The target was a bacterial DUF3783 domain-containing protein.

Target sequence: MDGSPRLLVWNFTQDEKARLDHMLEMVQAPPAHAIAPERGHLVVRDILHTDTTGEEPFQCDEKIVLFYNIPQKGIYFLIQKFKDAGLPKPIFAVVTEHSINWPFSELAEHLIAERNAVQSRQSKQEDSA

Starting minibinder sequence: NPPPPGAYKYISDHQVELPNLIKFEPGEDPEVSLRKSYERMLRKIEGMPLSPEERAYYRRVAREFYEDILADIREEKARAAQ

Predicted structure:
Amino acid sequence: MDGSPRLLVWNFTQDEKARLDHMLEMVQAPPAHAIAPERGHLVVRDILHTDTTGEEPFQCDEKIVLFYNIPQKGIYFLIQKFKDAGLPKPIFAVVTEHSINWPFSELAEHLIAERNAVQSRQSKQEDSA
Amino acid sequence: NPPPPGAYKYISDHQVELPNLIKFEPGEDPEVSLRKSYERMLRKIEGMPLSPEERAYYRRVAREFYEDILADIREEKARAAQ
């Protein structure tokens, strides 16, 4: 996958984004680009590589962070730094050669479903105890 | 049906904690330290509340960490032997 490495972030407030940007600068990491609500239905490739404006805002209350073209070791390092900075916990995922061709809104729905499935299994195990 | 684990490359809290189990002891052969770390990761995965499909995926993630670091260690040993 070619292209400048970066993070795409969803539903971070202005203050949260500023804190994230500060952390990324301190560790010399790739920059974070916020996905505006109006661009939330665009295909991820277009979000990464164009200035295209969408028509309808995407409504999603989850916070999401996508890693684009960042090596695996770097991703896990950044997730640890994210936690250390006390930022709100988002859904983390990697942009793949497949998901780059999906509308961000559809990717977001799939990520939420996967996170919920994991959490549902975890809750059932704890209740059994 | 929910998507299989890793279909969209979601990174769960379980995955985030795996590389934290990697430790290298002073004076120990780093391949031995890495092997012990890999076994710790597998034991952690075995104890997690995972579906069989999730368990297989997380074991693959652990193996990738092991193989990547092992290759680095062996390159360093090869250079030191010259």
């Amino acid at each position: 996958m070619d292209g400048s490495p970066r993070l795409l972030v969803w539903n971070f407030t202005q203050d949260e984004k500023a804190r994230l940007d500060h952390m990324l600068e301190m560790v010399q990491a790739p920059p974070a680009h916020a996905i505006a609500p109006e661009r939330g239905h665009l295909v991820v490739r277009d979000i990464l590589h164009t200035d295209t404006t969408g028509e309808e805002p995407f409504q999603c209350d989850e916070k999401i962070v996508l890693f684009y073209n960042i090596p695996q070791k770097g991703i896990y390092f950044l997730i640890q730094k994210f936690k250390d900075a006390g930022l709100p916990k988002p859904i983390f995922a990697v942009v793949t050669e497949h998901s780059i061709n999906w509308p961000f809104s559809e990717l977001a729905e799939h990520l939420i479903a996967e996170r919920n499935a994991v959490q549902s299994r975890q809750s059932k195990q704890e209740d059994s105890a | 049906n929910p998507p299989p684990p890793g279909a969209y490359k979601y990174i769960s809290d379980h995955q985030v904690e795996l590389p934290n189990l990697i430790k290298f002891e002073p004076g120990e052969d780093p391949e031995v330290s890495l092997r012990k770390s890999y076994e710790r990761m597998l034991r952690k995965i075995e104890g997690m509340p995972l579906s069989p499909e999730e368990r297989a995926y997380y074991r693959r993630v652990a193996r990738e960490f092991y193989e990547d670091i092992l290759a680095d260690i062996r390159e360093e040993k090869a250079r030191a032997a010259q």

All structures, and all gains or losses in binding, were computed rather than measured.

## Step 1: G6Y, F65Q, I69E

With G6Y, F65Q and I69E, predicted binding deteriorated sharply relative to the template (the best design so far, initially the starting sequence). In the binder, the backbone of loop residue G6 had hydrogen-bonded to target E114. On binder helix 3, F65 had rested against target Q72 and Y76, and I69 had grazed K73. The variant could not be placed reliably on the target, and the loss could not be assigned to any one edit.

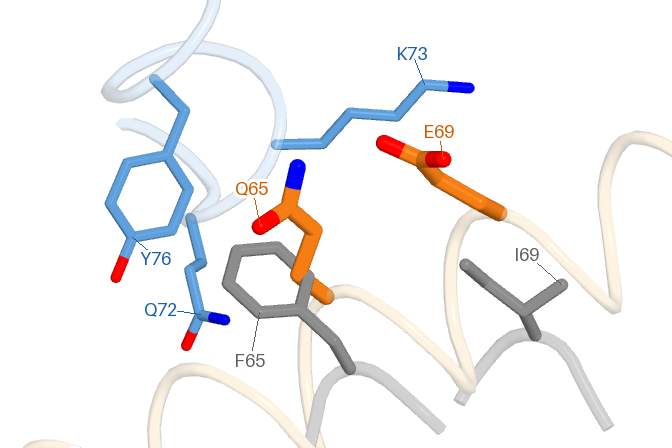
F65Q and I69E near target Q72, K73 and Y76, with old side chains in gray, new ones in orange and target residues in blue. Throughout, dashed lines are the polar contacts of just the one model drawn; the text goes by what most predictions agree on, which may be fewer bonds.

## Step 2: K9S, E54N

Checked in silico, K9S with E54N looked like a downgrade. Binder loop residue K9 had shared a backbone hydrogen bond with target V94 and lain against V94 and T96, while E54 on binder helix 3 had formed a salt bridge with target R121. Neutral asparagine cannot keep that charge pairing, a possible cause, but the variant gave no dependable binding geometry to inspect.

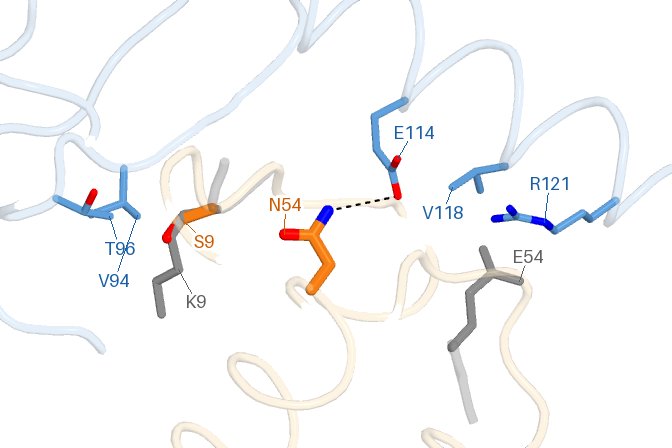
K9S and E54N with target V94, T96 and R121.

## Step 3: H14Y

Predicted affinity after H14Y was essentially unchanged, and the edit was not kept. On binder helix 1, tyrosine lay against target Q122 as histidine had, suggesting that either ring could serve. Binder I11 also gained contact with target A93, without evident benefit.

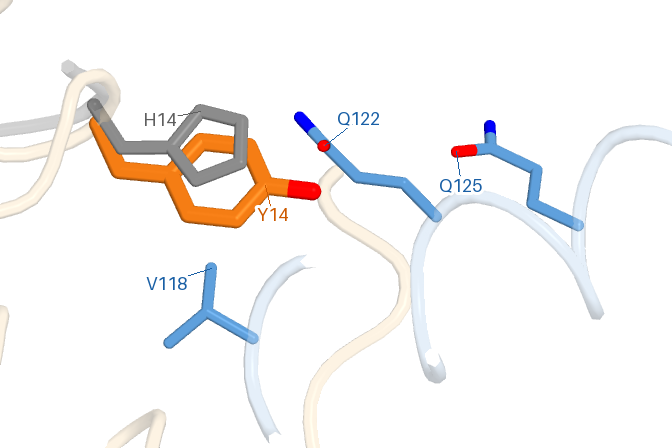
H14Y beside target V118, Q122 and Q125.

## Step 4: Y8F, K9G

When introduced together, Y8F and K9G improved predicted binding, and both entered the template. Binder Y8 had contacted target L107 and H110, hydrogen-bonding to the latter. Phenylalanine gave up that bond but kept both neighbors and also reached target H98 and W102. Glycine preserved the backbone bond to target V94 while shedding lysine's packing against V94 and T96.

Elsewhere, binder A7 met target H98, and the backbone of binder P49 bonded to target R121. The loop may have settled more comfortably, although this step did not separate the edits.

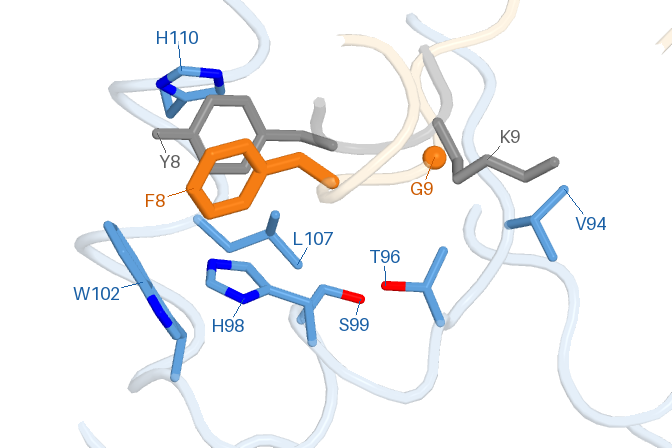
Y8F and K9G among target V94, T96, H98, W102, L107 and H110.

## Step 5: Y10M

Y10M was predicted to give a far worse binder and was discarded. In the binder loop, methionine touched the same target residues as tyrosine: I91, L111, E114 and R115. Binder A7 and F8 lost contact with target H98, but the contacts hardly explained so large a drop. A flat, rigid ring may fill this partly nonpolar site better than a flexible chain.

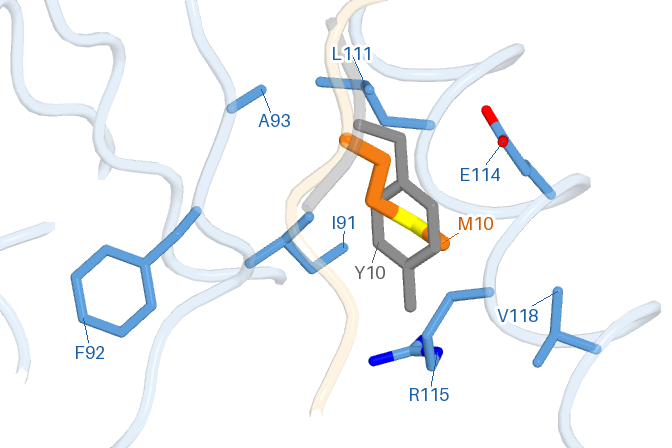
Y10M with target I91, L111, E114 and R115.

## Step 6: P3L, G9I, I11D

For P3L, G9I and I11D, modelled binding fell far below the template's, and no credible complex emerged. Binder P3 had touched target H98, and binder G9 had bonded to the backbone of target V94. Binder I11, also in the loop, had nestled among target F67, I79, F92, A93 and V94, with a backbone bond to F92. Burying a carboxylate in that hydrophobic patch would be costly, though the other edits may have contributed.

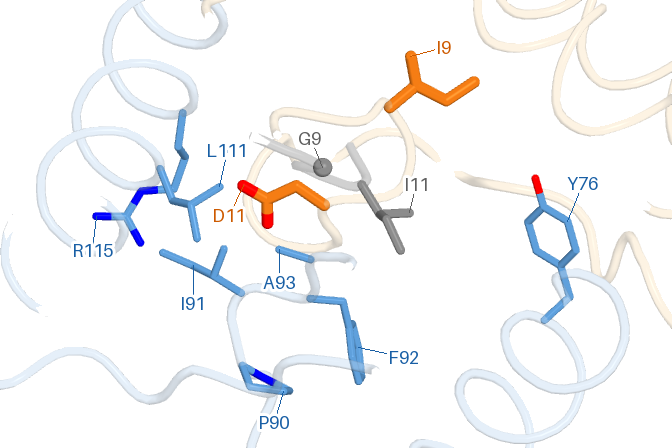
I11D and G9I with target Y76, I91, F92 and A93.

## Step 7: E17K, E64D, I69V

In silico, the combination of E17K, E64D and I69V appeared to weaken binding. Position 17 on binder helix 1 made no lasting target contact with either side chain. On helix 3, positions 64 and 69 only brushed target Q72 and K73, respectively, before and after. Binder H14 and D68 even gained packing against target Q122 and K73, so the contacts left the decline unexplained.

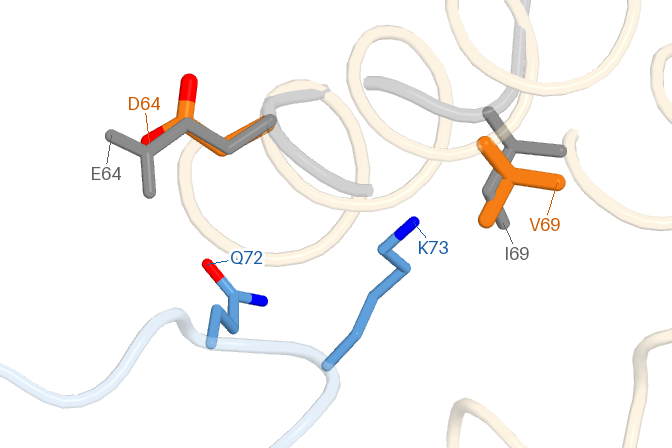
E64D and I69V opposite target Q72 and K73.

## Step 8: I11T, E54R, F65I

Expected affinity after I11T, E54R and F65I was greatly reduced, and the binder's placement became uncertain. Threonine brought a smaller, polar side chain to the position that had filled the patch around target F92. Arginine replaced the salt-bridge partner of target R121 with a like charge, and isoleucine removed the ring that had covered target Q72, K73 and Y76. Any of these could have mattered.

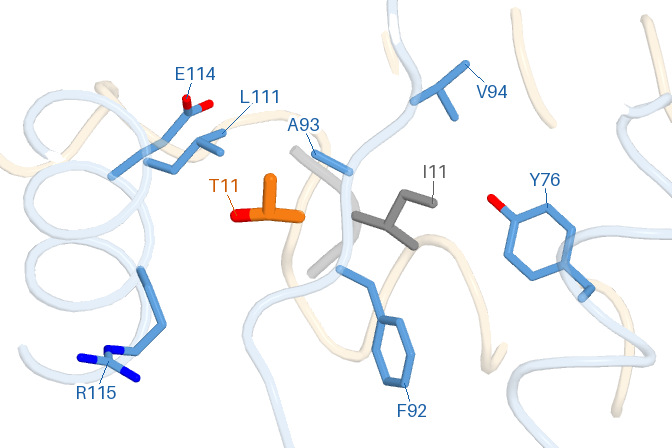
I11T, with the variant laid onto the earlier design's pose, near target Y76, F92, A93 and V94.

## Step 9: F8T, Y10F, V16Q

Introducing F8T, Y10F and V16Q had little effect on predicted binding, so the template stayed. Binder T8 kept target W102, lost H98, L107 and H110, and hydrogen-bonded to E114. Binder F10 retained tyrosine's neighbors, suggesting that the hydroxyl was dispensable. On binder helix 1, Q16 still touched target I79 and added a hydrogen bond to K83. Binder P3 and A7 also reached target W102, so gains may have offset losses.

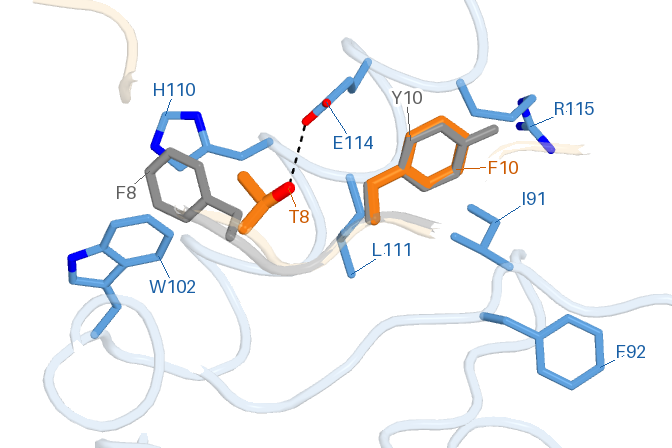
F8T and Y10F among target I91, W102, H110, L111, E114 and R115.

## Step 10: H14Y, V16I, E64Q

The variant with H14Y, V16I and E64Q was predicted to be a better binder and became the template. Binder Y14 settled against target V118 and Q122, which histidine had only skimmed. Binder I16 kept valine's contact with target I79, Q64 sat more closely on target Q72, and binder D68 gained target K73. Closer packing plausibly helped, but H14Y alone had been neutral on an earlier template, and no single edit could be credited.

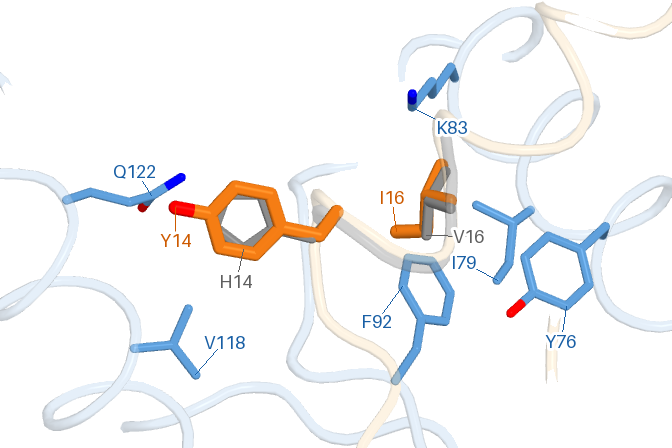
V16I and H14Y with target I79, V118 and Q122.

## Step 11: P19Y

With P19Y, computed binding improved over the template, and the edit was carried forward. Proline on binder helix 1 had contacted only target Y76, whereas tyrosine spanned Q72, K73 and Y76. The larger ring probably covered this target helix better, and removing proline may also have eased the binder's own helix.

Other contacts shifted too. The binder gained a backbone bond from G6 to target E114, while losing those from A7 to target T96 and from V61 to target Q72.

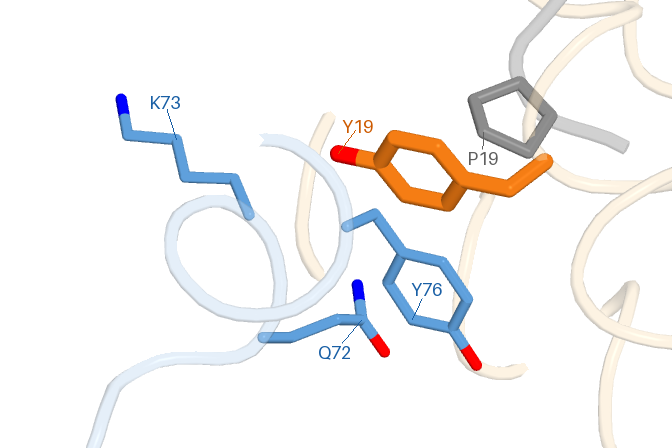
P19Y beside target Q72, K73 and Y76.

## Step 12: A7R

Checked computationally, A7R looked neutral and was not adopted. Alanine in the binder loop had lightly touched target E114, whereas arginine lay against target H98 and hydrogen-bonded to it. Meanwhile, the salt bridge between binder D72 and target K73 disappeared, possibly cancelling the gain.

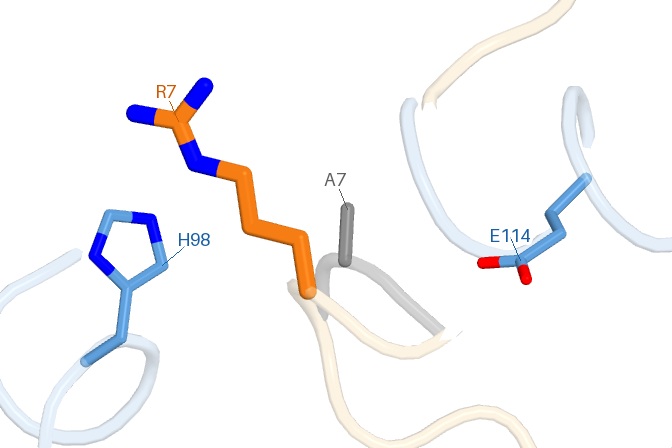
A7R with target H98 and E114.

## Step 13: G9L

Predicted affinity after G9L was reduced. Leucine kept the backbone bond to target V94 and added packing against V94 and T96. Binder A7 and Y10 gained contacts with target T96 and L111, respectively, but binder G6 lost its bond to target E114. Bulk at position 9 may have shifted the loop at a cost that the added contacts did not repay.

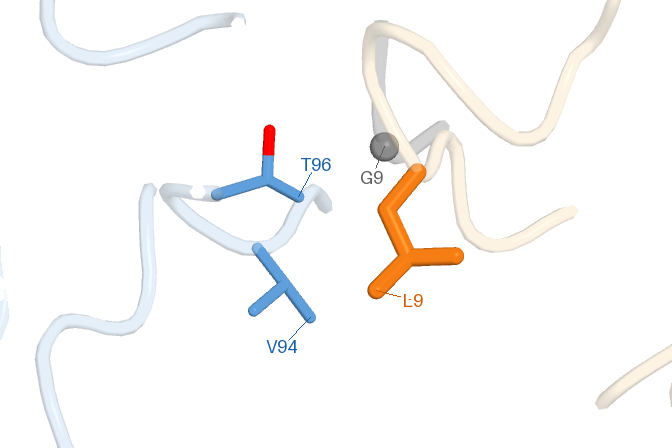
G9L next to target V94 and T96.

## Step 14: Y10H, F65D, D72Y

When placed in the binder, Y10H, F65D and D72Y impaired modelled binding. Histidine hydrogen-bonded to target E114 and touched L111, but no longer reached I91. Aspartate made only glancing contact with target Q72 and Y76, where phenylalanine had packed, and tyrosine forfeited the salt bridge to target K73. The bond from binder G6 to target E114 also vanished. Lost nonpolar packing and lost charge pairing were both plausible causes.

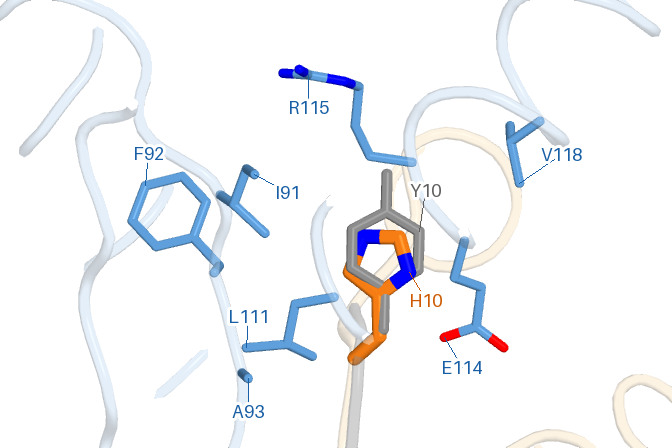
Y10H among target I91, L111, E114 and R115.

## Step 15: P3D, G9S, Q15K

With P3D, G9S and Q15K, predicted binding stayed near that of the template, which was retained. Binder position 3 exchanged packing on target E114 for a faint contact with H110, and position 15 on helix 1 lost its hydrogen bond to target Y76. Serine maintained the backbone bond to target V94. Its apparent tolerance here hinted that E54N had been the liability in step 2, although the backgrounds differed.

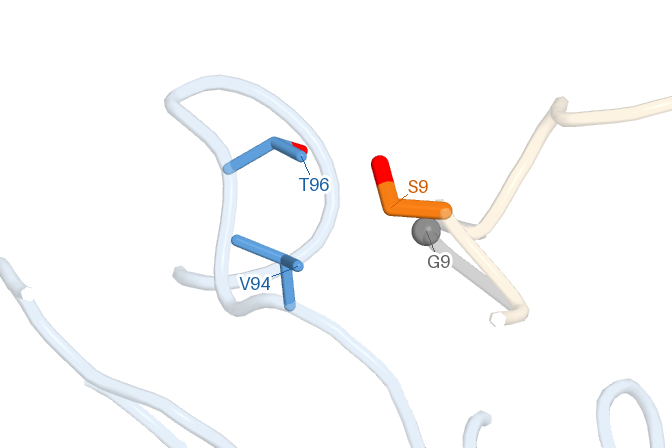
G9S alongside target V94 and T96.

## Step 16: F8Y

In silico, the reversion F8Y made no clear difference, and phenylalanine stayed. Both rings contacted target W102, L107 and H110, and tyrosine restored the hydrogen bond to H110 without apparent benefit. This pointed to K9G as the likelier source of the gain in step 4, though that edit was never tested alone.

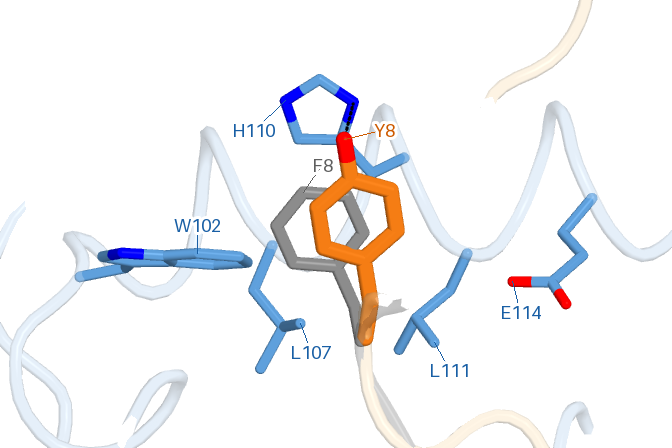
F8Y with target W102, L107 and H110.

## Step 17: P49Y

Computed affinity after P49Y was about the same, and the edit was left out. Proline, in a later binder loop, had rested on target R121 and Q125. Tyrosine instead lay against target K124 and Q125, and the backbones of binder Y49 and G47 hydrogen-bonded to Q125. Such bonds may add little if water competes for them.

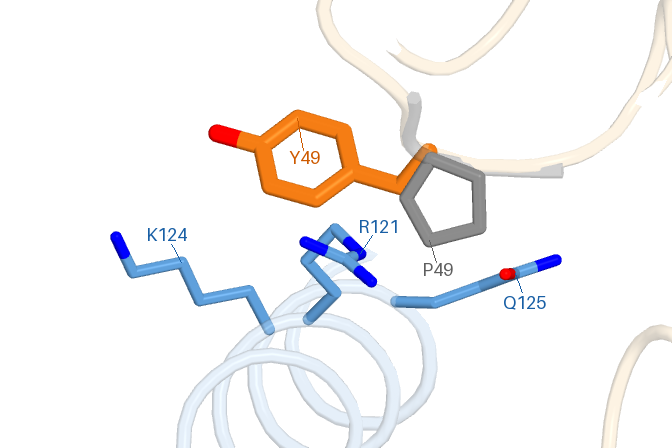
P49Y near target R121, K124 and Q125.

## Final design and target preferences

The best design was the template from step 11, carrying Y8F, K9G, H14Y, V16I, P19Y and E64Q. It was predicted to bind far better than the starting design, and its interface was modelled with confidence.

Final sequence: NPPPPGAFGYISDYQIELYNLIKFEPGEDPEVSLRKSYERMLRKIEGMPLSPEERAYYRRVARQFYEDILADIREEKARAAQ

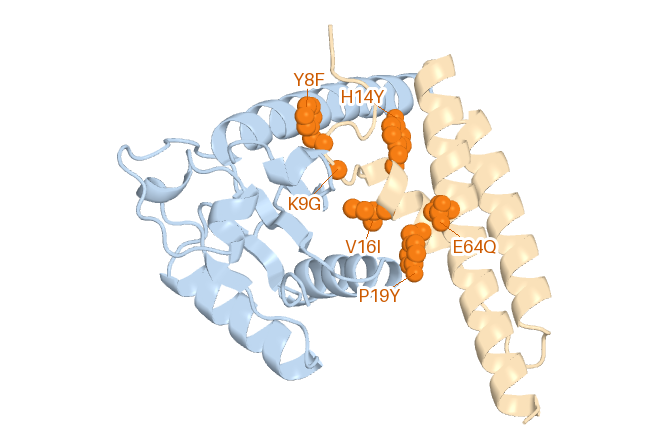
The final complex, with the target in pale blue, the binder in pale orange and side chains that differ from the start as orange spheres.

The predictions favored a binder loop whose backbone paired with the target strand, at V94 through position 9 and at F92 through position 11. Position 9 did best when small, as glycine or apparently serine. Position 10 favored tyrosine, or probably phenylalanine, against target I91, E114 and R115. Isoleucine at 11 filled the hydrophobic patch around target F67, I79 and F92, although it was only ever replaced alongside other edits. Position 8, near target W102, was more permissive.

On the binder helices, the clearest preference was for tyrosine at 19, over target Q72, K73 and Y76. The favored design also placed F65 on target Q72 and Y76, Y14 on target V118 and Q122, and I16 on target I79. Acidic binder residues at 54 and 72 paired with target R121 and K73.

The predictions argued against bulk at binder position 9 and methionine at 10. Less directly, they disfavored polar residues at 11, loss of the ring at 65 and loss of the negative charge at 54. Extra hydrogen bonds at 7, 8 or 49 brought no expected gain in binding.